User: The target is bacterial ribosomal protein uL29: MKNYELREMDIAELKLQLQELNRTMFNLRYQKITNRLENNLRIRDVRREIARVNTIITEKTKSVERKA
The starting antibody Fv is: VH: QVQLQQSGSEMARPGASVKLPCKASGDISKVLAYHWVKQRHGHGPEWIGNILIRLEVENYAEKFKNKVTLTVDRSSRTVYMHLSRLTSEDSAVYYCTRLNYSGSLDYWGQGTSLTVSS VL: DILMTQTPLSLPVSLGDQASISCRSSQNLLNSDGYNNLEWYLQRPGQSPKLLIYKASNRASGVPDRFSGSGSGTDFTLKISRVEAEDLGIYYCFQSSRFPDTFGGGTKLEIK

The two are predicted to dock like this:
Amino acid sequence: MKNYELREMDIAELKLQLQELNRTMFNLRYQKITNRLENNLRIRDVRREIARVNTIITEKTKSVERKA
Amino acid sequence: QVQLQQSGSEMARPGASVKLPCKASGDISKVLAYHWVKQRHGHGPEWIGNILIRLEVENYAEKFKNKVTLTVDRSSRTVYMHLSRLTSEDSAVYYCTRLNYSGSLDYWGQGTSLTVSS
Amino acid sequence: DILMTQTPLSLPVSLGDQASISCRSSQNLLNSDGYNNLEWYLQRPGQSPKLLIYKASNRASGVPDRFSGSGSGTDFTLKISRVEAEDLGIYYCFQSSRFPDTFGGGTKLEIK
């Protein structure tokens, strides 16, 4: 879980990460509802990553707006 | 240049397991995901699943969920596909491919030909 | 699962002809970002698939401009303006808008 890797990405790259994380979260929730999810920590880990990516997008958006 | 190196052919008996490597030539820390595709001779490709590299979280098509396990070894830059309880229907070429930041599968390995025979 | 239906299954051509390949999805592929995550691949005999078009209409790097993709929603088309010998093989459409990702059945472009 190396946050510096995320901070080196630009906003477009982070949005693609978010898109794939959201698809993954949908799939994990479906597995849980159908009793096929063996590791419930996966949902927590993906949720935390989504939150991290959103925070970094917000930070980068505010930095760009200040310089504009 | 990113290259994906796969073994050329693998042989196995029914009931066995196999571990297919896909080694990247470059840094994978910024790769979004690796996808795996099955193609039986004379048929079109089938999407198996993917692994997100940062979290090492897998997604599988339903057909493959209890057949396939995807893993990654970051230190060797190798993604692995584990196939279990092999049958003759698992005989196919297996491709690994990279999900790029445009959201497309732009680089493909040359494929591993798996033959399962009794 | 989204069914991807390609027509025709086989397309015999002469070199220099225009070719047109159709792909229809069982569900709308248009995402909230305004893009269809629809791709076209060429697979030559004995080779892995090669990306031609992504997001329905964008040519991948190094792909000649005689290839063009179009369409939105459920109906997509790949056109080749002047077929060359290197264009022969099997063309597949592929979607990643809806889980799980799925391929079309393929269209074989071959010399008549």
């Amino acid at each position: 879980m190396k946050n510096y890797e995320l901070r080196e990405m630009d906003i477009a790259e982070l949005k693609l990460q978010l898109q794939e994380l959201n698809r993954t979260m949908f799939n994990l929730r479906y597995q849980k509802i159908t009793n096929r999810l063996e590791n419930n920590l996966r949902i927590r880990d993906v949720r935390r990553e989504i939150a991290r990516v959103n925070t970094i997008i917000t930070e980068k958006t505010k930095s760009v707006e200040r310089k504009a | 240049q990113v290259q994906l190196q796969q073994s050329g052919s693998e042989m196995a008996r029914p009931g066995a397991s196999v571990k297919l490597p896909c080694k990247a030539s470059g840094d994978i820390s910024k790769v979004l995901a690796y996808h795996w595709v099955k193609q039986r001779h004379g048929h079109g490709p089938e999407w198996i699943g993917n692994i997100l590299i940062r979290l090492e979280v897998e997604n599988y098509a339903e057909k493959f969920k209890n057949k396939v396990t995807l893993t990654v070894d970051r230190s060797s830059r190798t993604v692995y596909m584990h196939l279990s309880r092999l049958t003759s229907e698992d005989s196919a070429v297996y491709y690994c491919t990279r999900l790029n930041y445009s959201g497309s599968l732009d680089y493909w390995g040359q494929g591993t030909s798996l033959t399962v025979s009794s | 699962d989204i069914l991807m239906t390609q027509t025709p299954l086989s397309l015999p051509v002469s070199l220099g002809d225009q070719a047109s390949i159709s792909c229809r999805s069982s569900q709308n592929l248009l995402n909230s970002d305004g893009y269809n995550n629809l791709e076209w691949y060429l697979q030559r005999p004995g080779q892995s698939p090669k990306l031609l078009i992504y997001k329905a209409s964008n040519r991948a790097s190094g792909v000649p401009d005689r290839f063009s993709g179009s369409g939105s929603g459920t109906d997509f088309t790949l056109k080749i303006s002047r077929v060359e010998a290197e264009d022969l093989g099997i063309y597949y459409c592929f979607q990643s808008s809806r889980f799980p990702d799925t391929f079309g059945g393929g269209t074989k472009l071959e010399i008549k």
How does it sit?

Expert: It lies against a mostly helical surface. Numbering each chain sequentially, heavy-chain CDR-H2 spans target K2, E5, T24, N27, R42, V46 and E49. CDR-H1 and CDR-H3 meet the target between E13 and E20, while light-chain CDR-L3 reaches target R23 and N27. All structures and binding changes here are computed, not measured.

User: True or false: heavy-chain L55->Q/L99->I binds less tightly than the starting design.

Expert: True, far less tightly by prediction. L55 packed against target V46 and E49, and L99 against target E20; the variant has no reliable pose. Polar glutamine may suit the valine poorly, but neither mutation is tested alone.

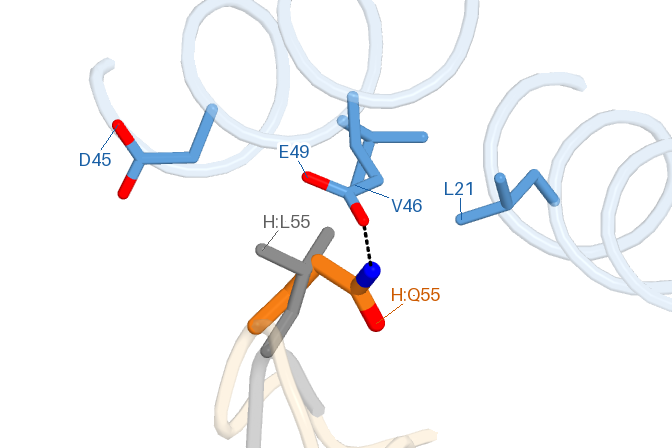
Heavy-chain L55->Q near target V46 and E49, with the old side chain gray, the new one orange and target residues blue. Each close-up shows one of several predicted models, with close polar atoms joined by dashes; the description keeps to bonds found in a majority of the models.

User: Is heavy-chain Y101->F worth making?

Expert: Not for binding; no change is expected. Either ring rests against target E13, so this CDR-H3 hydroxyl seems dispensable.

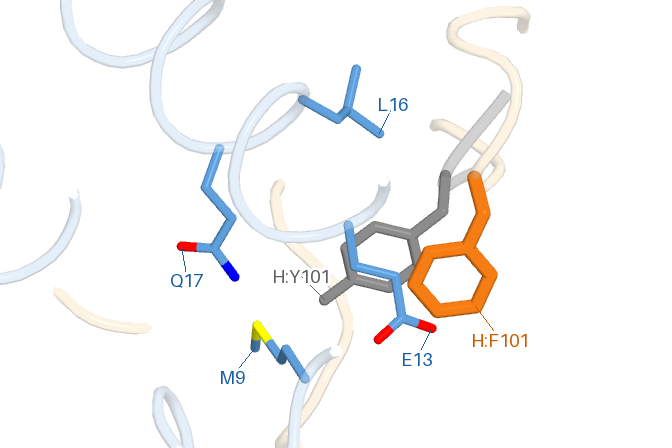
Heavy-chain Y101->F near target E13 and L16.

User: Does heavy-chain N59->W improve on the incumbent?

Expert: No, predicted binding declines steeply. N59 hydrogen-bonded to target T24 and N27, and with tryptophan no dependable pose emerges. A bulky ring probably cannot replace the small amide in this polar spot.

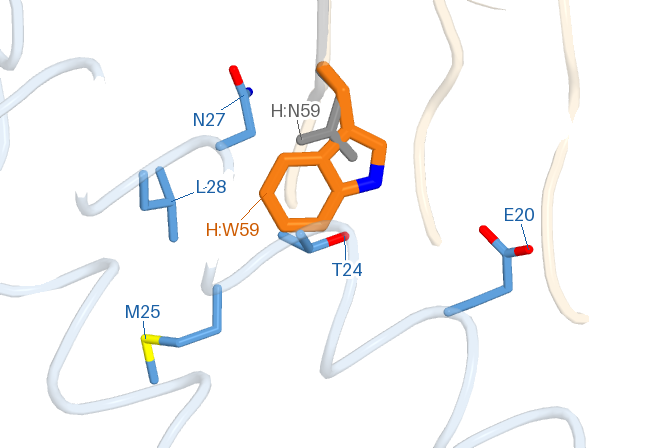
Heavy-chain N59->W, laid onto the earlier pose, near target T24 and N27.

User: Is binding gained or reduced with heavy-chain E56->S/V57->I/N59->D?

Expert: Greatly reduced, in the prediction. E56 had no steady contact, whereas V57 packed against target R42 and V46. Aspartate removes N59's hydrogen-bond donor, a possible cause, but the pose is too uncertain to say.

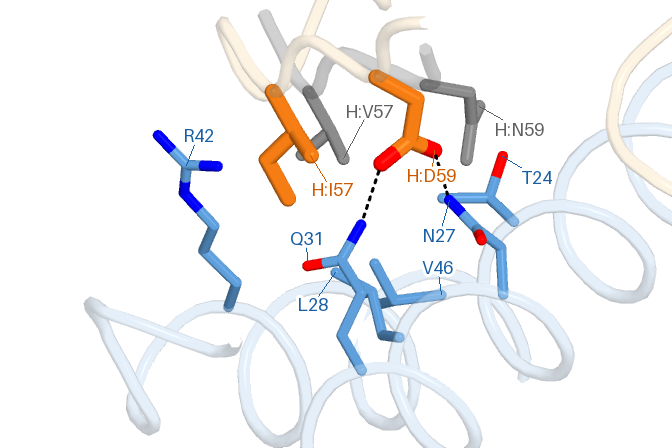
Heavy-chain V57->I/N59->D near target T24, N27, R42 and V46.

User: True or false: light-chain F99->L binds less tightly than the incumbent.

Expert: False; it is predicted to bind more tightly and becomes the incumbent. Phenylalanine packed against target N27, while leucine reaches target R23 too. The smaller, branched side chain may fit better between them.

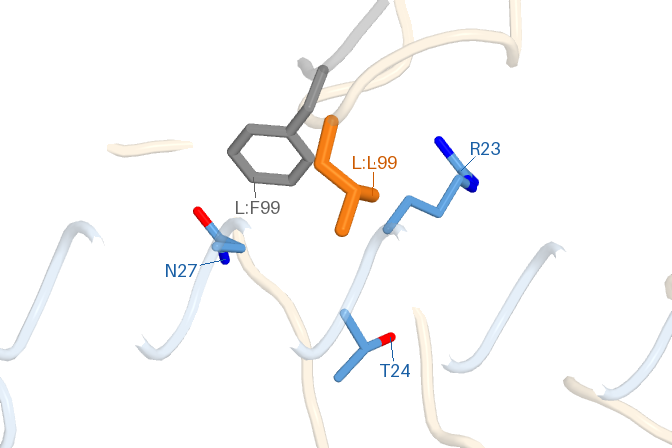
Light-chain F99->L near target R23 and N27.

User: Would heavy-chain L52->R/R54->G/V57->F be worthwhile?

Expert: Probably not; predicted binding falls sharply. The new arginine pairs with target E49, and phenylalanine adds packing on target T24 and L28. However, glycine gives up R54's salt bridges to target E5 and E49 and its hydrogen bond to the target K2 backbone. Those losses plausibly outweigh the additions.

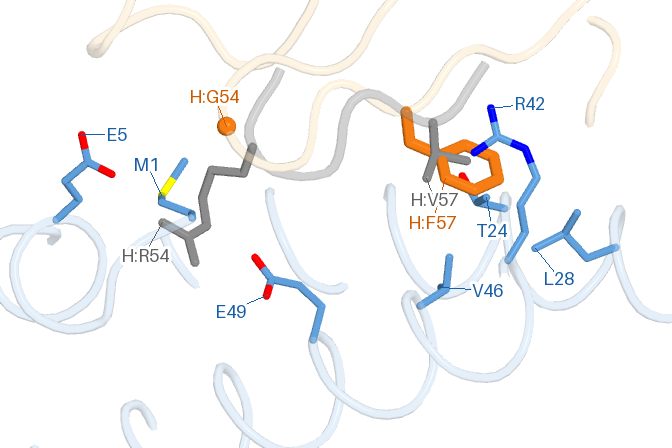
Heavy-chain R54->G/V57->F near target E5, T24, L28 and E49.

User: Against the incumbent, does heavy-chain N50->E/Y101->I with light-chain D101->S improve binding?

Expert: No, modelled binding is much weaker. Isoleucine still packs against target E13. The salt bridge to target R23 passes from light-chain D101 to heavy-chain E50, which also sits near the negative target E20. That repulsion may contribute, as may packing lost in CDR-H2.

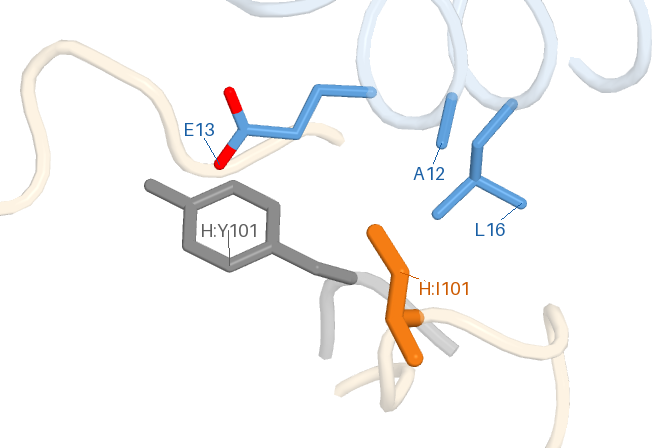
Heavy-chain Y101->I near target A12 and E13.

User: Is binding gained or reduced by heavy-chain L55->E with light-chain D33->S/D101->Q?

Expert: Predicted binding is sharply reduced, with no trustworthy pose. Light-chain D33 only grazed target Q19, but D101 paired with target R23, which neutral glutamine cannot do. Heavy-chain E55 would also put an acid where leucine packed against target V46 and E49. Either could hurt.

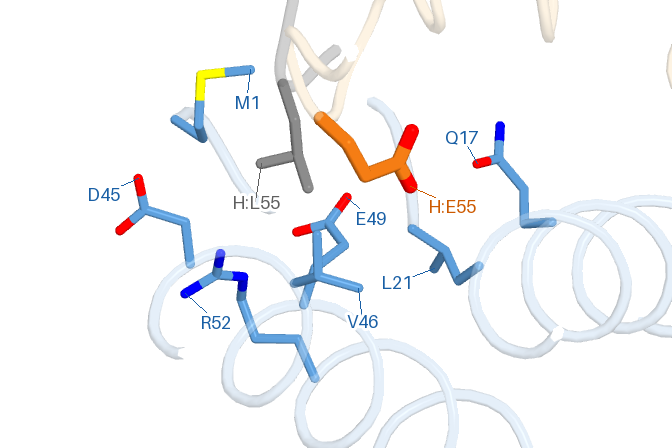
Heavy-chain L55->E, laid onto the earlier pose, near target V46 and E49.

User: True or false: heavy-chain N50->R with light-chain D101->E binds less tightly than the incumbent.

Expert: True, as modelled. Heavy-chain N50 made little contact; arginine pairs with target E20 but approaches the positive target R23. Light-chain E101 keeps its bridge to R23 but approaches E20. Each attraction thus brings a likely repulsion, and heavy-chain N59 loses its hydrogen bond to target T24.

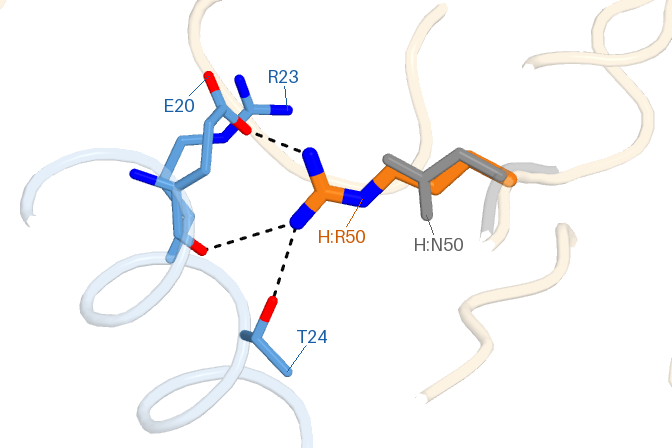
Heavy-chain N50->R near target E20, R23 and T24.

User: Is heavy-chain N59->H with light-chain D33->E/R98->G worth it?

Expert: Probably not; binding is predicted to fall. Histidine keeps the hydrogen bond to target T24 but only packs against target N27. Light-chain E33 gains a salt bridge to target K15, and position 98 stays marginal. Heavy-chain contacts with target M9 and R42 also disappear, so the cost may be spread out.

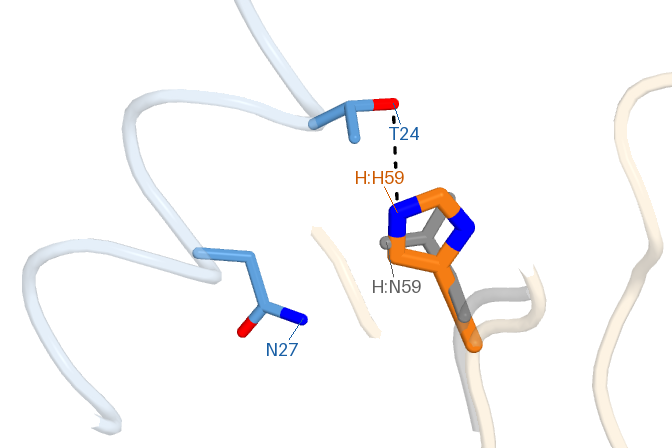
Heavy-chain N59->H near target T24 and N27.

User: Does heavy-chain L55->I/E58->P bind better than the incumbent?

Expert: Yes, predicted binding improves, and both mutations carry forward. Isoleucine keeps leucine's packing against target M1, V46 and E49. Proline trades a salt bridge with target R42 for packing, and heavy-chain N59 loses its bond to target N27. The contacts do not explain the gain, though proline might stiffen CDR-H2 usefully.

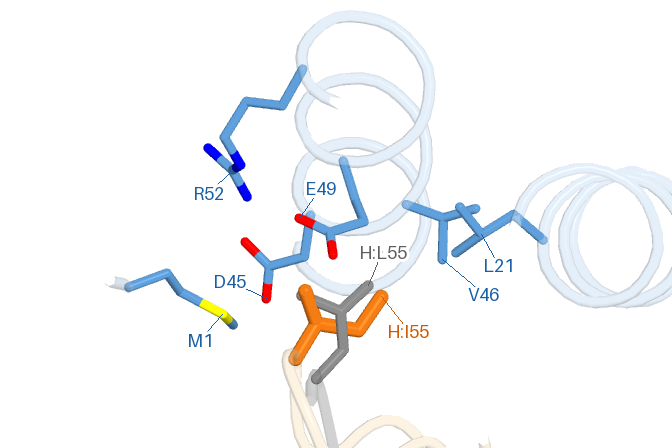
Heavy-chain L55->I near target M1, V46 and E49.

User: Is binding gained or reduced with heavy-chain R54->D/N59->Q?

Expert: Reduced by a wide margin in the model, and the pose becomes unreliable. Aspartate would face target E5 and E49, the acids that arginine paired with, so repulsion is likely. The longer glutamine may also disturb N59's bond to target T24.

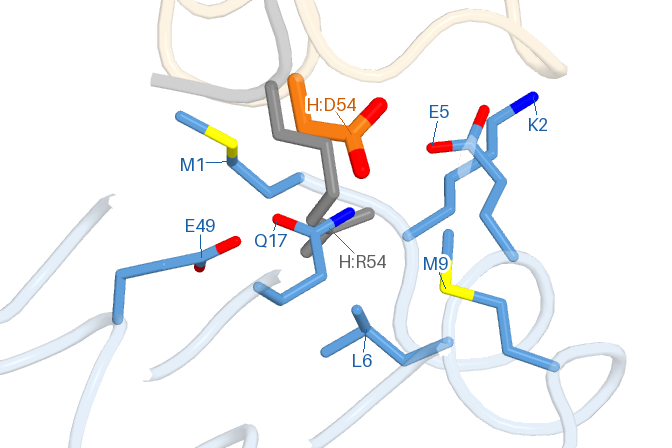
Heavy-chain R54->D, laid onto the earlier pose, near target K2, E5 and E49.

User: True or false: heavy-chain L32->P/E56->G/G103->Y binds less tightly than the incumbent.

Expert: False; tighter binding is predicted, making this the incumbent. Proline preserves packing against target L16 and Q17, and position 56 still has no steady contact. G103 only brushed target L16, whereas tyrosine packs against L16 and Q19 and hydrogen-bonds to target E20 and R23. Heavy-chain K30 also gains hydrogen bonds. Tyrosine looks a likely contributor but is not tested alone.

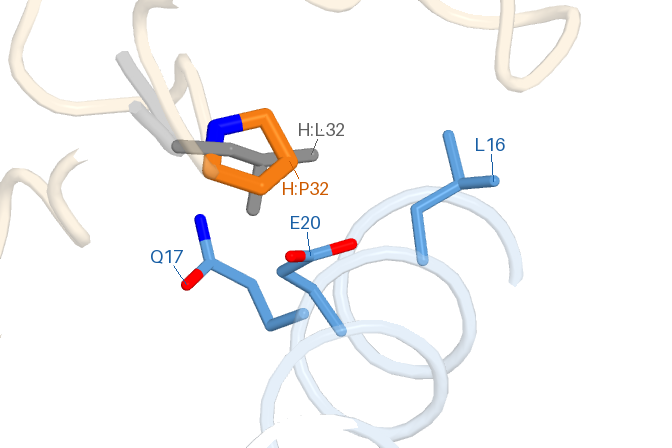
Heavy-chain L32->P near target L16, Q17 and E20.

User: Is there any value in heavy-chain V31->T/Y101->K?

Expert: Not for binding, which is expected to stay about level, so the incumbent stands. Threonine, like valine, only grazes target Q17. Lysine keeps tyrosine's packing against target L16 and adds target E13, without a salt bridge. Its long carbon chain apparently substitutes for the ring.

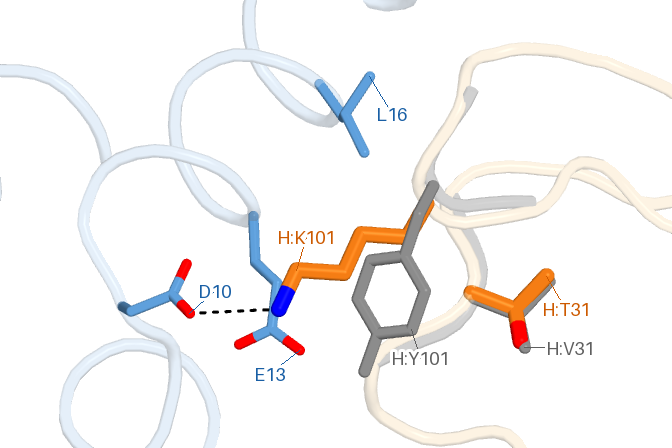
Heavy-chain V31->T/Y101->K near target E13 and L16.

User: Compared with the incumbent, does heavy-chain P32->L/I55->L/P58->E improve binding?

Expert: No, predicted binding declines. L32 still packs against target L16 and Q17, but L55 leaves target V46 and E49 for M1, and E58 scarcely reaches target R42. All three restore starting residues, suggesting that the prolines and isoleucine help as a group.

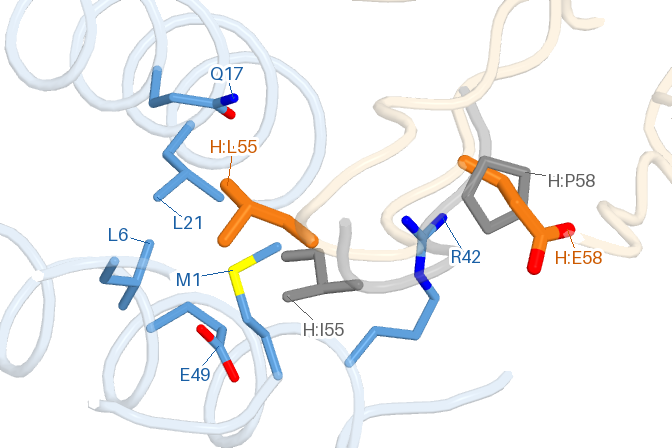
Heavy-chain I55->L/P58->E near target M1, R42 and E49, with the old binder laid onto the new pose.

User: Which design comes out best?

Expert: The one carrying heavy-chain L32->P/L55->I/E56->G/E58->P/G103->Y and light-chain F99->L. It has a confidently modelled interface and far better predicted binding than the start.
Its sequence is: VH: QVQLQQSGSEMARPGASVKLPCKASGDISKVPAYHWVKQRHGHGPEWIGNILIRIGVPNYAEKFKNKVTLTVDRSSRTVYMHLSRLTSEDSAVYYCTRLNYSYSLDYWGQGTSLTVSS VL: DILMTQTPLSLPVSLGDQASISCRSSQNLLNSDGYNNLEWYLQRPGQSPKLLIYKASNRASGVPDRFSGSGSGTDFTLKISRVEAEDLGIYYCFQSSRLPDTFGGGTKLEIK

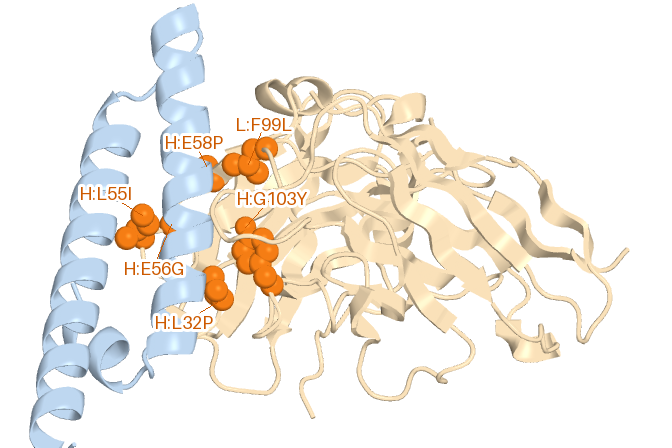
The final complex, with the target pale blue, the binder pale orange and side chains that differ from the start as orange spheres.

User: What does this target want from a binder?

Expert: The predictions favor a positive heavy-chain R54 between target E5 and E49, compact nonpolar residues at 55, 57 and 58 against target V46 and R42, and a small amide at 59 for target T24. Around target L16 to R23, they favor heavy-chain P32 for packing and Y103 for both packing and hydrogen bonds, while heavy-chain 101 accepts tyrosine, phenylalanine or lysine. On the light chain, they favor L99 against target R23 and N27, with acidic D101 pairing with R23.

They disfavor removing R54's charge, polar residues at heavy-chain 55, bulk at 59, and charges at heavy-chain 50, where target E20 and R23 present opposite signs side by side. Most of these preferences are inferred from combined mutations; only light-chain F99->L and heavy-chain N59->W and Y101->F are tested singly.